# Designing a minibinder against ferredoxin

The target is ferredoxin from Bacillota.

Target sequence: MGKVLLVNHLRCVGCGTCEVVCSLVHEGICSPVLSRIRIVRHEKKGYHIPITCASCEKAPCIEACPMEAIQKDKETGGVILHQDQCIGCKQCIQSCPFGHINFNFEKGTAFKCDLCQGDPQCVKFCWTQAISFTSLDAAIDAKRQTFADRIMKELKQET

Starting binder sequence: SVLDKLIEILEKLKKHGVDDWVIRVIKRIIKKFEELDDEIDDEQAENVIKFLEAIVELAEKRK

Predicted complex (target, then binder):
Amino acid sequence: MGKVLLVNHLRCVGCGTCEVVCSLVHEGICSPVLSRIRIVRHEKKGYHIPITCASCEKAPCIEACPMEAIQKDKETGGVILHQDQCIGCKQCIQSCPFGHINFNFEKGTAFKCDLCQGDPQCVKFCWTQAISFTSLDAAIDAKRQTFADRIMKELKQET
Amino acid sequence: SVLDKLIEILEKLKKHGVDDWVIRVIKRIIKKFEELDDEIDDEQAENVIKFLEAIVELAEKRK
């Protein structure tokens, strides 16, 4: 039940497919400013990091919202922001340690990833498989493997 | 070839006046596909093509 989005930065090529699909599914238009997932790009250094919701257990955005417009979905484990209850105070934006939550100035409300209610389209269309949707246990194991691989690569480079 | 298909889709979307941002996404896909050709899963490439073809269909209906 508690699946999370797992990002492997080493596989991301920065194409933006996830941003296009995310804005299309949520807003009906392909617009970079309306995508929940956002890629931080540094073309010269060659890194591309998708930033999305971490599905926090004790979510700072939930605690910060004075209208209780943000709740954890018991079915998916996703942290859902209900725009119809949002007053536009931006406290959730300031509280998110990952800078994931954004603001729609036309509507006057915040918006964020909702895991597509358990069917994340960014995962479905990520052709390099830089984004996956997996159990927390599997995500932890994947991070351990990534770290171990990096350490072994550094040891080989020093020898 | 998948690369030929991606180029065809790009030209269709340019023709329909799709936002420049979407065009840049496809150009990045094409560039990386050229760099990673032998490492790309055929199923994932097909999924991307199907997604981009859906974008073409939406652009054709916007007229």

The structures and binding effects described here, however plausible, are computed predictions rather than measurements.

## Where helices 2 and 3 meet the target

Q: Binder Ile29, in helix 2, rests against target Cys15 and Trp127. Can you tell whether I29S improves or worsens binding?

A: It improves predicted binding, so this variant becomes the parent sequence, the base for each new swap until something beats it. Ser29 gives up Cys15 but hydrogen-bonds to Trp127. Binder Val2 and Leu6 now reach that tryptophan too, while Lys32 leaves it, and binder Val25 meets target Thr17. The small polar side chain may let the ring settle deeper.

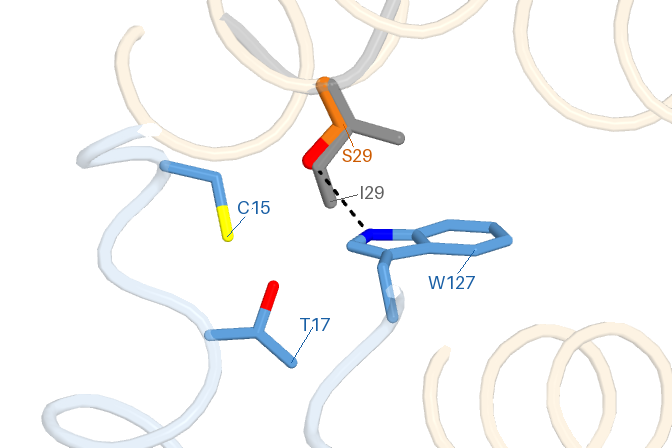
I29S with target Cys15, Thr17 and Trp127, showing the old side chain in gray, the new one in orange and target residues in blue. Dashes in these pictures mark polar contacts in a single prediction; the text follows the consensus of the predictions, so the two can differ.

Q: Binder Val22, in helix 2, only grazes target Cys30. What is your best estimate: does V22A strengthen, weaken or preserve binding?

A: It weakens it greatly, by this estimate. No reliable bound arrangement emerges. So slight a contact does not explain the loss, though valine may support the binder's own fold.

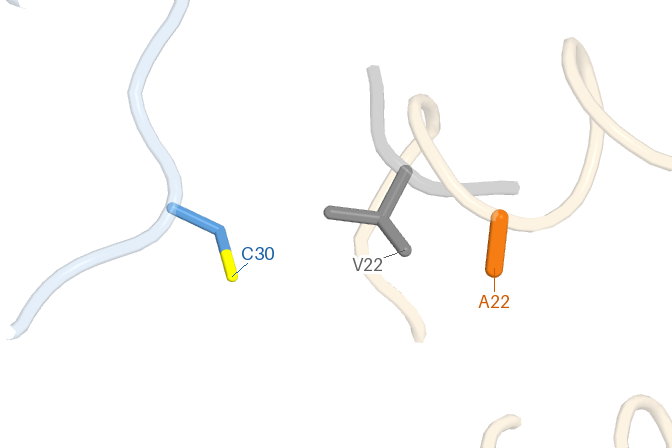
V22A laid onto the earlier design's pose, beside target Cys30.

Q: Binder Ile55, in helix 3, lightly brushes target Leu24 and Cys30. If we introduce I55V, should we expect the binder to improve?

A: Yes, improvement is expected, and I55V joins the parent sequence. Val55 brushes only Leu24, and binder Gln44 loses a hydrogen bond to the backbone of target Val123. These contacts do not account for the gain.

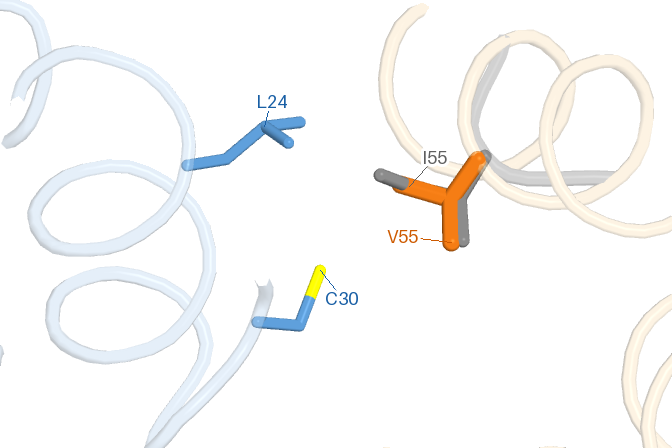
I55V with target Leu24 and Cys30.

Q: Binder Phe33, in helix 2, lies against target Trp127. Does F33M improve or worsen binding?

A: It worsens predicted binding sharply. Met33 still touches Trp127 and binder Lys32 joins it, but Val2 and Leu6 lose the ring. Binder Arg28 trades its hydrogen bond to the backbone of target Cys15 for contact with target Gly14 and a salt bridge to target Glu43. Rigid phenylalanine probably shapes the tryptophan's pocket better than flexible methionine.

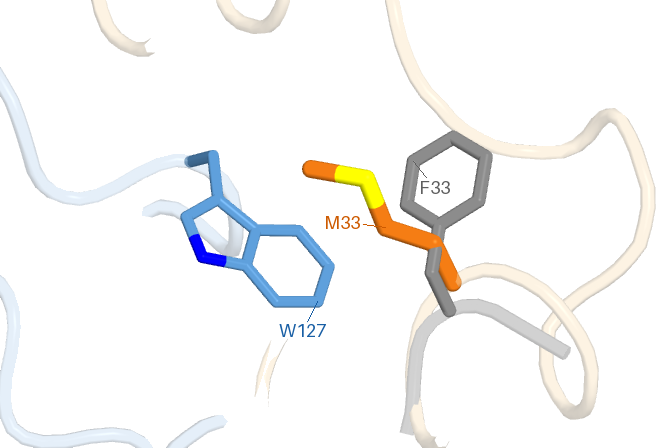
F33M beside target Trp127.

Q: Binder Trp21, in helix 2, covers target Glu19, Val20, Cys30, Ser31 and Pro32. Would you estimate that W21F strengthens, weakens or preserves binding?

A: It roughly preserves it, by this estimate, and the parent sequence keeps Trp21. Phe21 covers the same patch, binder Val22 settles against target Cys30, and binder Gln44 regains its bond to target Val123. A phenyl ring seems sufficient for this surface.

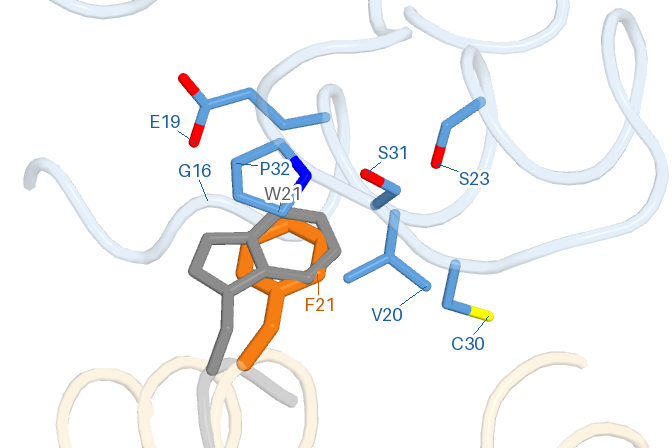
W21F with target Gly16, Glu19, Val20, Ser23, Cys30, Ser31 and Pro32.

Q: Binder Phe51, in helix 3, nestles among target Thr17, Val20, Val21, Leu24 and Phe125. Should we expect F51M to improve the binder?

A: No, expect a steep decline. Met51 keeps these neighbors except Leu24. Binder Val55 gains target Cys30, but binder Val2 and Leu6 lose target Trp127, and binder Arg28 loses its bond to target Cys15. This largely hydrophobic patch may need a broad ring to keep the binder seated.

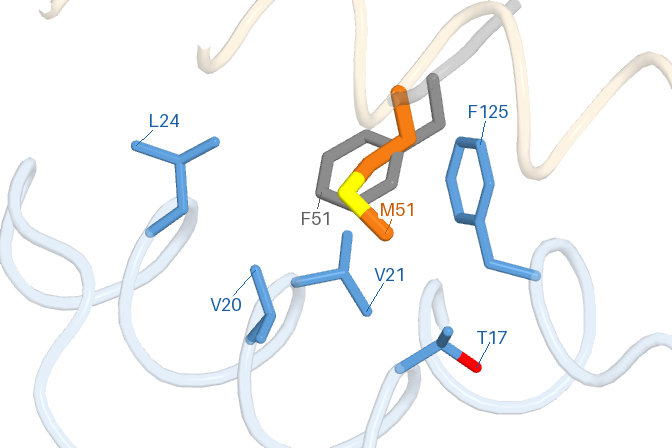
F51M with target Thr17, Val20, Val21, Leu24 and Phe125.

Q: Binder Val25, in helix 2, sits against target Gly16, Thr17 and Val20. Can you tell whether V25S improves or worsens binding?

A: It worsens it, in the prediction. Ser25 hydrogen-bonds to the backbone of target Cys15, while binder Arg28 loses its own bond there and binder Phe33 leaves target Trp127. The new bond apparently cannot replace valine's lost nonpolar packing.

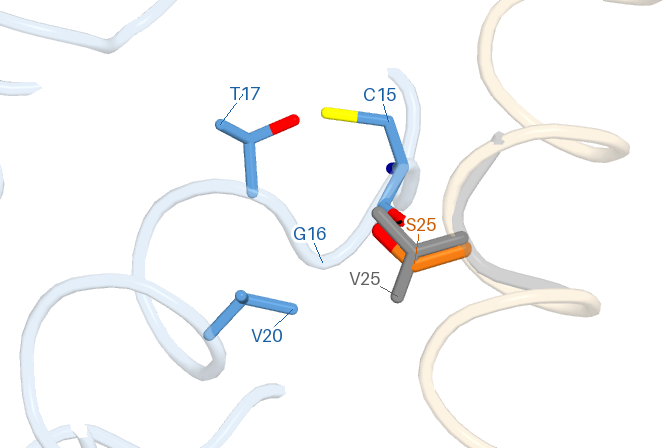
V25S with target Cys15, Gly16, Thr17 and Val20.

Q: Binder Trp21 spans target Glu19, Val20 and the stretch from Cys30 to Pro32. By your best estimate, does W21H strengthen, weaken or preserve binding?

A: It weakens it severely, by this estimate, and the variant cannot be placed on the target with confidence. Since phenylalanine is tolerated here, histidine is probably too small or too polar, despite being aromatic.

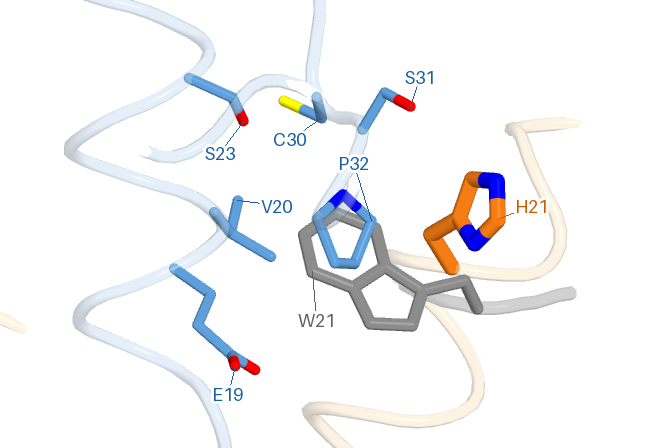
W21H with target Glu19, Val20, Ser23, Cys30, Ser31 and Pro32.

## Around target Trp127 and Val13

Q: Binder Val48, in helix 3, contacts target Phe125 and Trp127. If we introduce V48Q, should we expect an improvement?

A: No, expect a large decline. Gln48 hydrogen-bonds to target Thr17 and Trp127 but leaves Phe125. In the binder, Ser29 loses its bond to the tryptophan and Val2 and Leu6 lose contact with it, while Lys32 picks it up and Val55 meets target Cys30. The longer polar side chain likely unseats the ring, outweighing the added bonds.

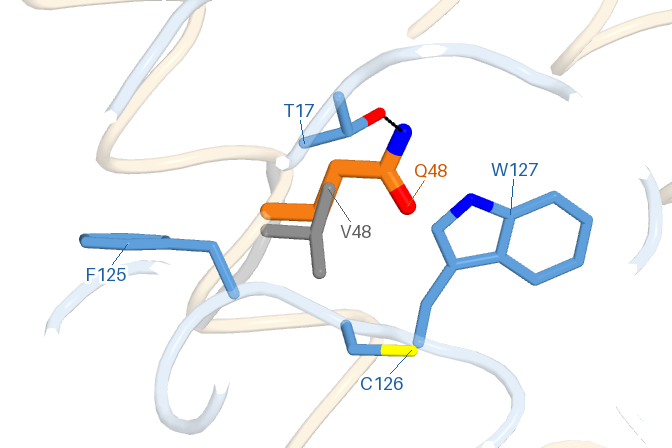
V48Q with target Thr17, Phe125, Cys126 and Trp127.

Q: Binder Ile40 touches target Trp127 from a loop. Does I40V improve or worsen binding?

A: Neither; it looks neutral in the prediction and is not carried forward. Val40 maintains the contact, suggesting that isoleucine's extra carbon contributes little.

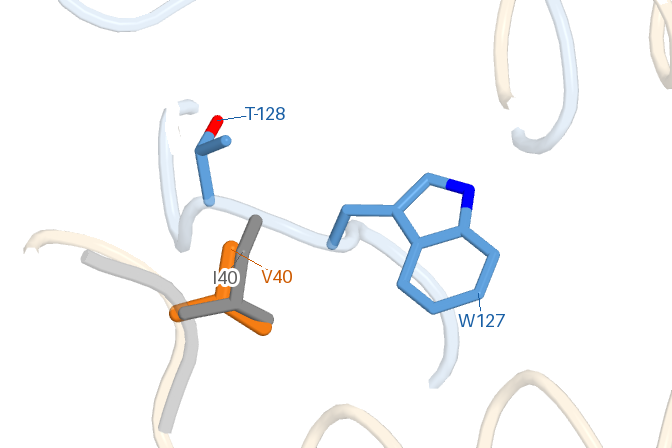
I40V with target Trp127 and Thr128.

Q: Binder Lys32, in helix 2, leans on target Val13. Would you estimate that K32R strengthens, weakens or preserves binding?

A: It preserves it, by this estimate, and the parent sequence stays unchanged. Arg32 keeps the contact and adds a hydrogen bond to the Val13 backbone, while binder Phe33 loses target Trp127. The new bond may do little more than replace one with water.

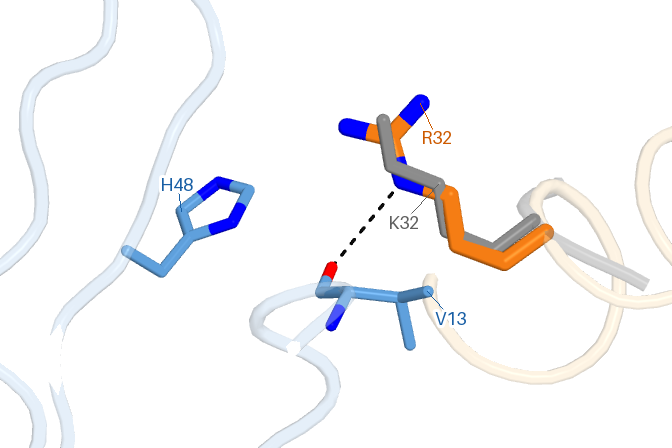
K32R with target Val13 and His48.

Q: K32N puts a shorter, uncharged side chain in place of the same binder lysine next to target Val13. Should we expect the binder to improve?

A: No, expect no meaningful change, so Lys32 stays. Asn32 also touches Val13 and bonds to its backbone. Together, these swaps suggest that neither length nor positive charge is essential here.

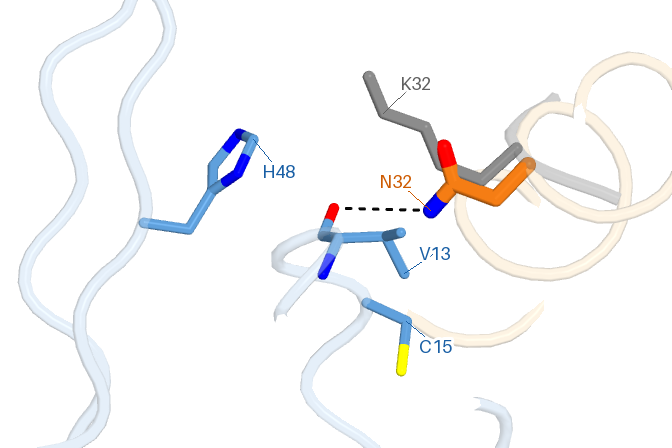
K32N with target Val13, Cys15 and His48.

Q: Binder Leu6 reaches target Trp127 from helix 1. Can you tell whether L6H improves or worsens binding?

A: It worsens predicted binding greatly. His6 makes no lasting target contact. Binder Val2 and Ser29 stop packing against the tryptophan, and binder Gln44 loses its bond to the backbone of target Lys124. Binder Val22 and Lys32 gain target Cys30 and Trp127, respectively. A polar ring probably fits poorly in the pocket's hydrophobic lining.

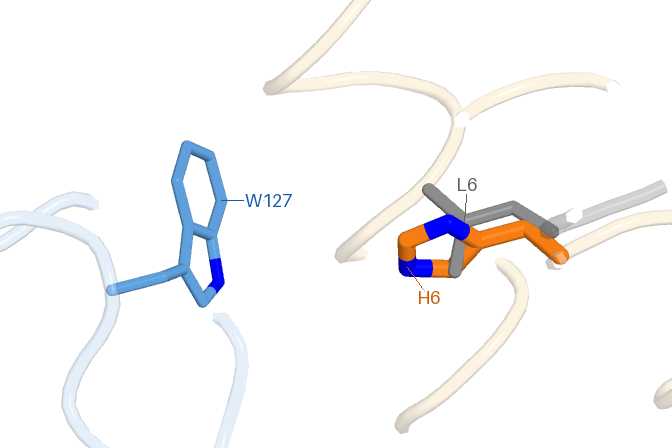
L6H beside target Trp127.

Q: Binder Leu52, in helix 3, makes only glancing contact with target Trp127. What is your estimate: does L52M strengthen, weaken or preserve binding?

A: It weakens it sharply, by this estimate. Met52 skims target Thr17 instead. Trp127 gains binder Lys32 but loses binder Val2, Leu6 and the Ser29 hydrogen bond. Leucine's branched shape may support the pocket from within the binder.

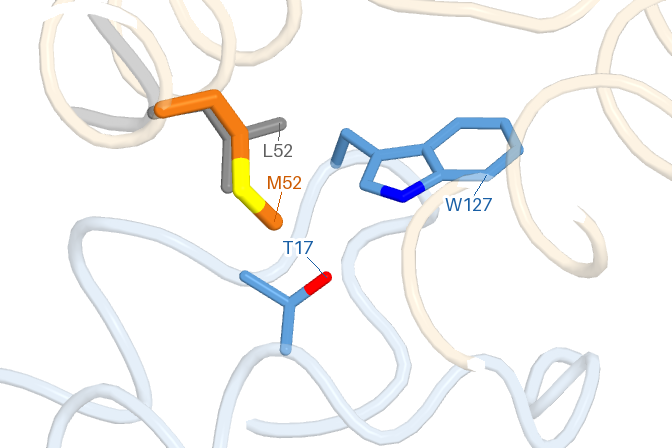
L52M with target Thr17 and Trp127.

Q: Binder Ile49, in helix 3, presses against target Trp127. If we introduce I49A, should we expect an improvement?

A: No, expect a major decline. Ala49 has no consistent contact with the target. Trp127 again meets binder Lys32 and loses binder Val2, Leu6 and its bond to Ser29. Shortening the side chain probably removes part of the pocket wall.

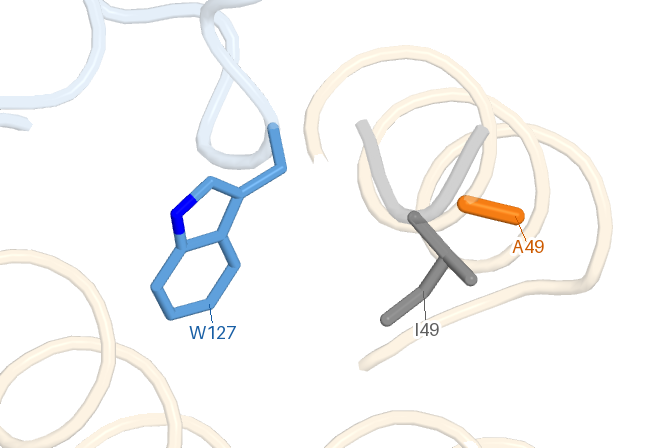
I49A beside target Trp127.

## Across the binder's helices

Q: Binder Val25 fits against target Gly16, Thr17 and Val20. Does V25Y improve or worsen binding?

A: It worsens predicted binding severely, leaving no trustworthy model of the complex. Tyrosine is probably too bulky so near the target's backbone. Taken with V25S, this suggests a site suited to a compact nonpolar side chain.

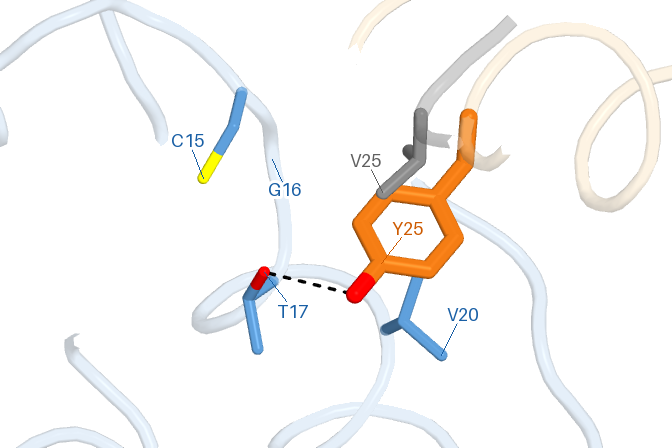
V25Y with target Cys15, Gly16, Thr17 and Val20.

Q: Binder Val48 lies against target Phe125 and Trp127. By your best estimate, does V48H strengthen, weaken or preserve binding?

A: It weakens it greatly, by this estimate. His48 retains only Trp127, which loses binder Val2, Leu6 and the Ser29 hydrogen bond. Binder Val22 gains packing against target Cys30. As with glutamine, a larger, more polar residue seems to disturb the tryptophan's fit.

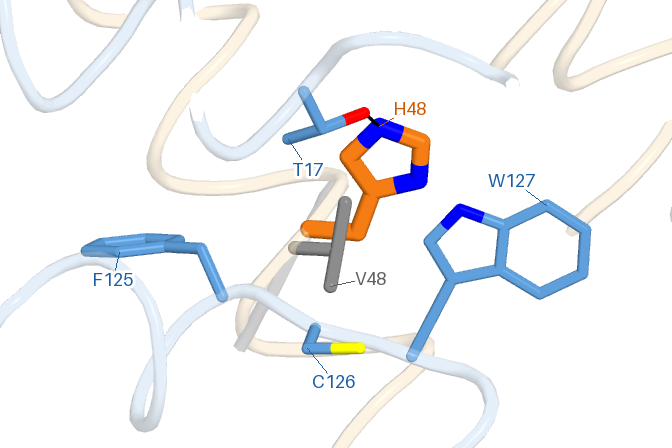
V48H with target Thr17, Phe125, Cys126 and Trp127.

Q: Binder His16, in helix 1, has no persistent contact with the target. Should we expect H16Y to improve the binder?

A: Yes, improvement is expected, and H16Y enters the parent sequence. Tyr16 does not engage the target either, so contacts offer no explanation. Better packing within the binder is one possibility.

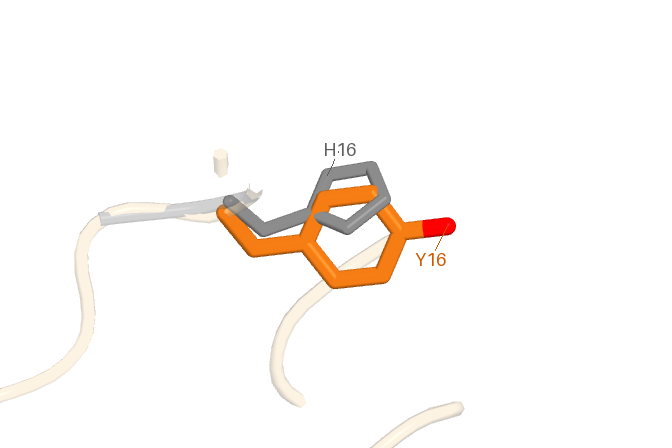
H16Y, with no target residue near enough to be drawn.

Q: In the parent sequence that now carries Tyr16, binder Val22 just skims target Cys30. Can you tell whether V22A improves or worsens binding here?

A: It again worsens predicted binding greatly, with no dependable bound arrangement, so Val22 stays. The repeated result suggests a structural role that its faint target contact does not reveal.

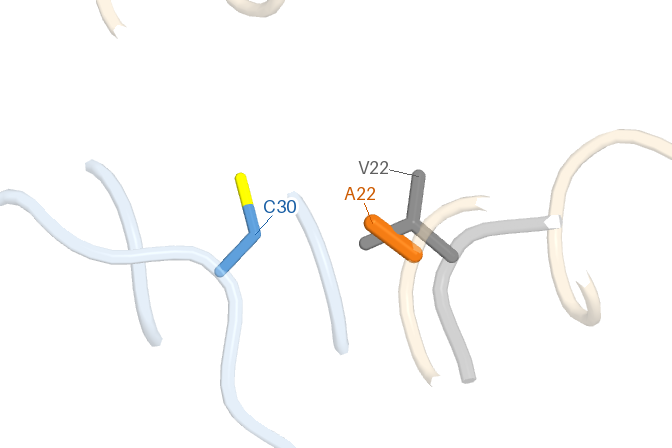
V22A beside target Cys30.

## The interface as a whole

The best design carries I29S/I55V/H16Y. It is predicted to bind far better than the starting binder, and its interface is modelled with confidence.

Final binder sequence: SVLDKLIEILEKLKKYGVDDWVIRVIKRSIKKFEELDDEIDDEQAENVIKFLEAVVELAEKRK

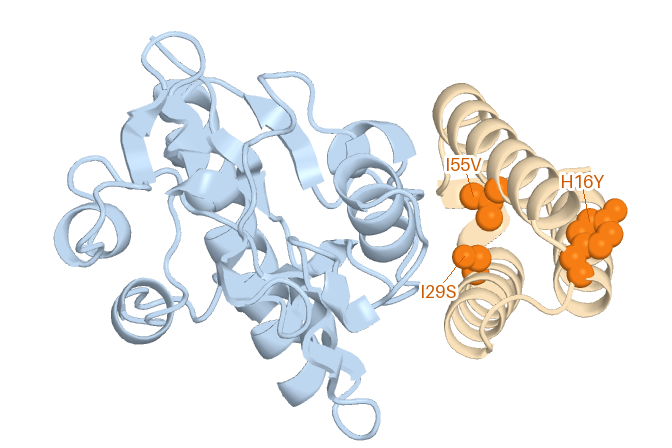
The final complex, with the target in pale blue, the binder in pale orange and side chains that differ from the start as orange spheres.

Above all, the predictions favor a close-fitting pocket for target Trp127. On the binder, a small serine at position 29 supplies a hydrogen bond, while Val2, Leu6, Phe33, Ile40, Ala45, Val48 and Ile49 form a nonpolar lining, probably supported by Leu52. Loss of the tryptophan's contacts with Val2 and Leu6 recurs among the poorest variants.

Around target Val20, they favor a large hydrophobic ring at binder position 21, either tryptophan or phenylalanine, with compact valine at 25 and phenylalanine at 51. Binder Arg28, Gln44 and Arg62 add hydrogen bonds to the target's backbone, though no swap tests them. Valine at binder positions 22 and 55 and tyrosine at 16 are preferred despite little or no target contact, while positions 32 and 40 tolerate the swaps tried.

The predictions argue against polar replacements at binder positions 6, 21, 25 and 48, extra bulk at 25 and 48, alanine at 22 and 49, and methionine at 33, 51 and 52. They favor keeping nonpolar packing intact over adding a hydrogen bond that disrupts it.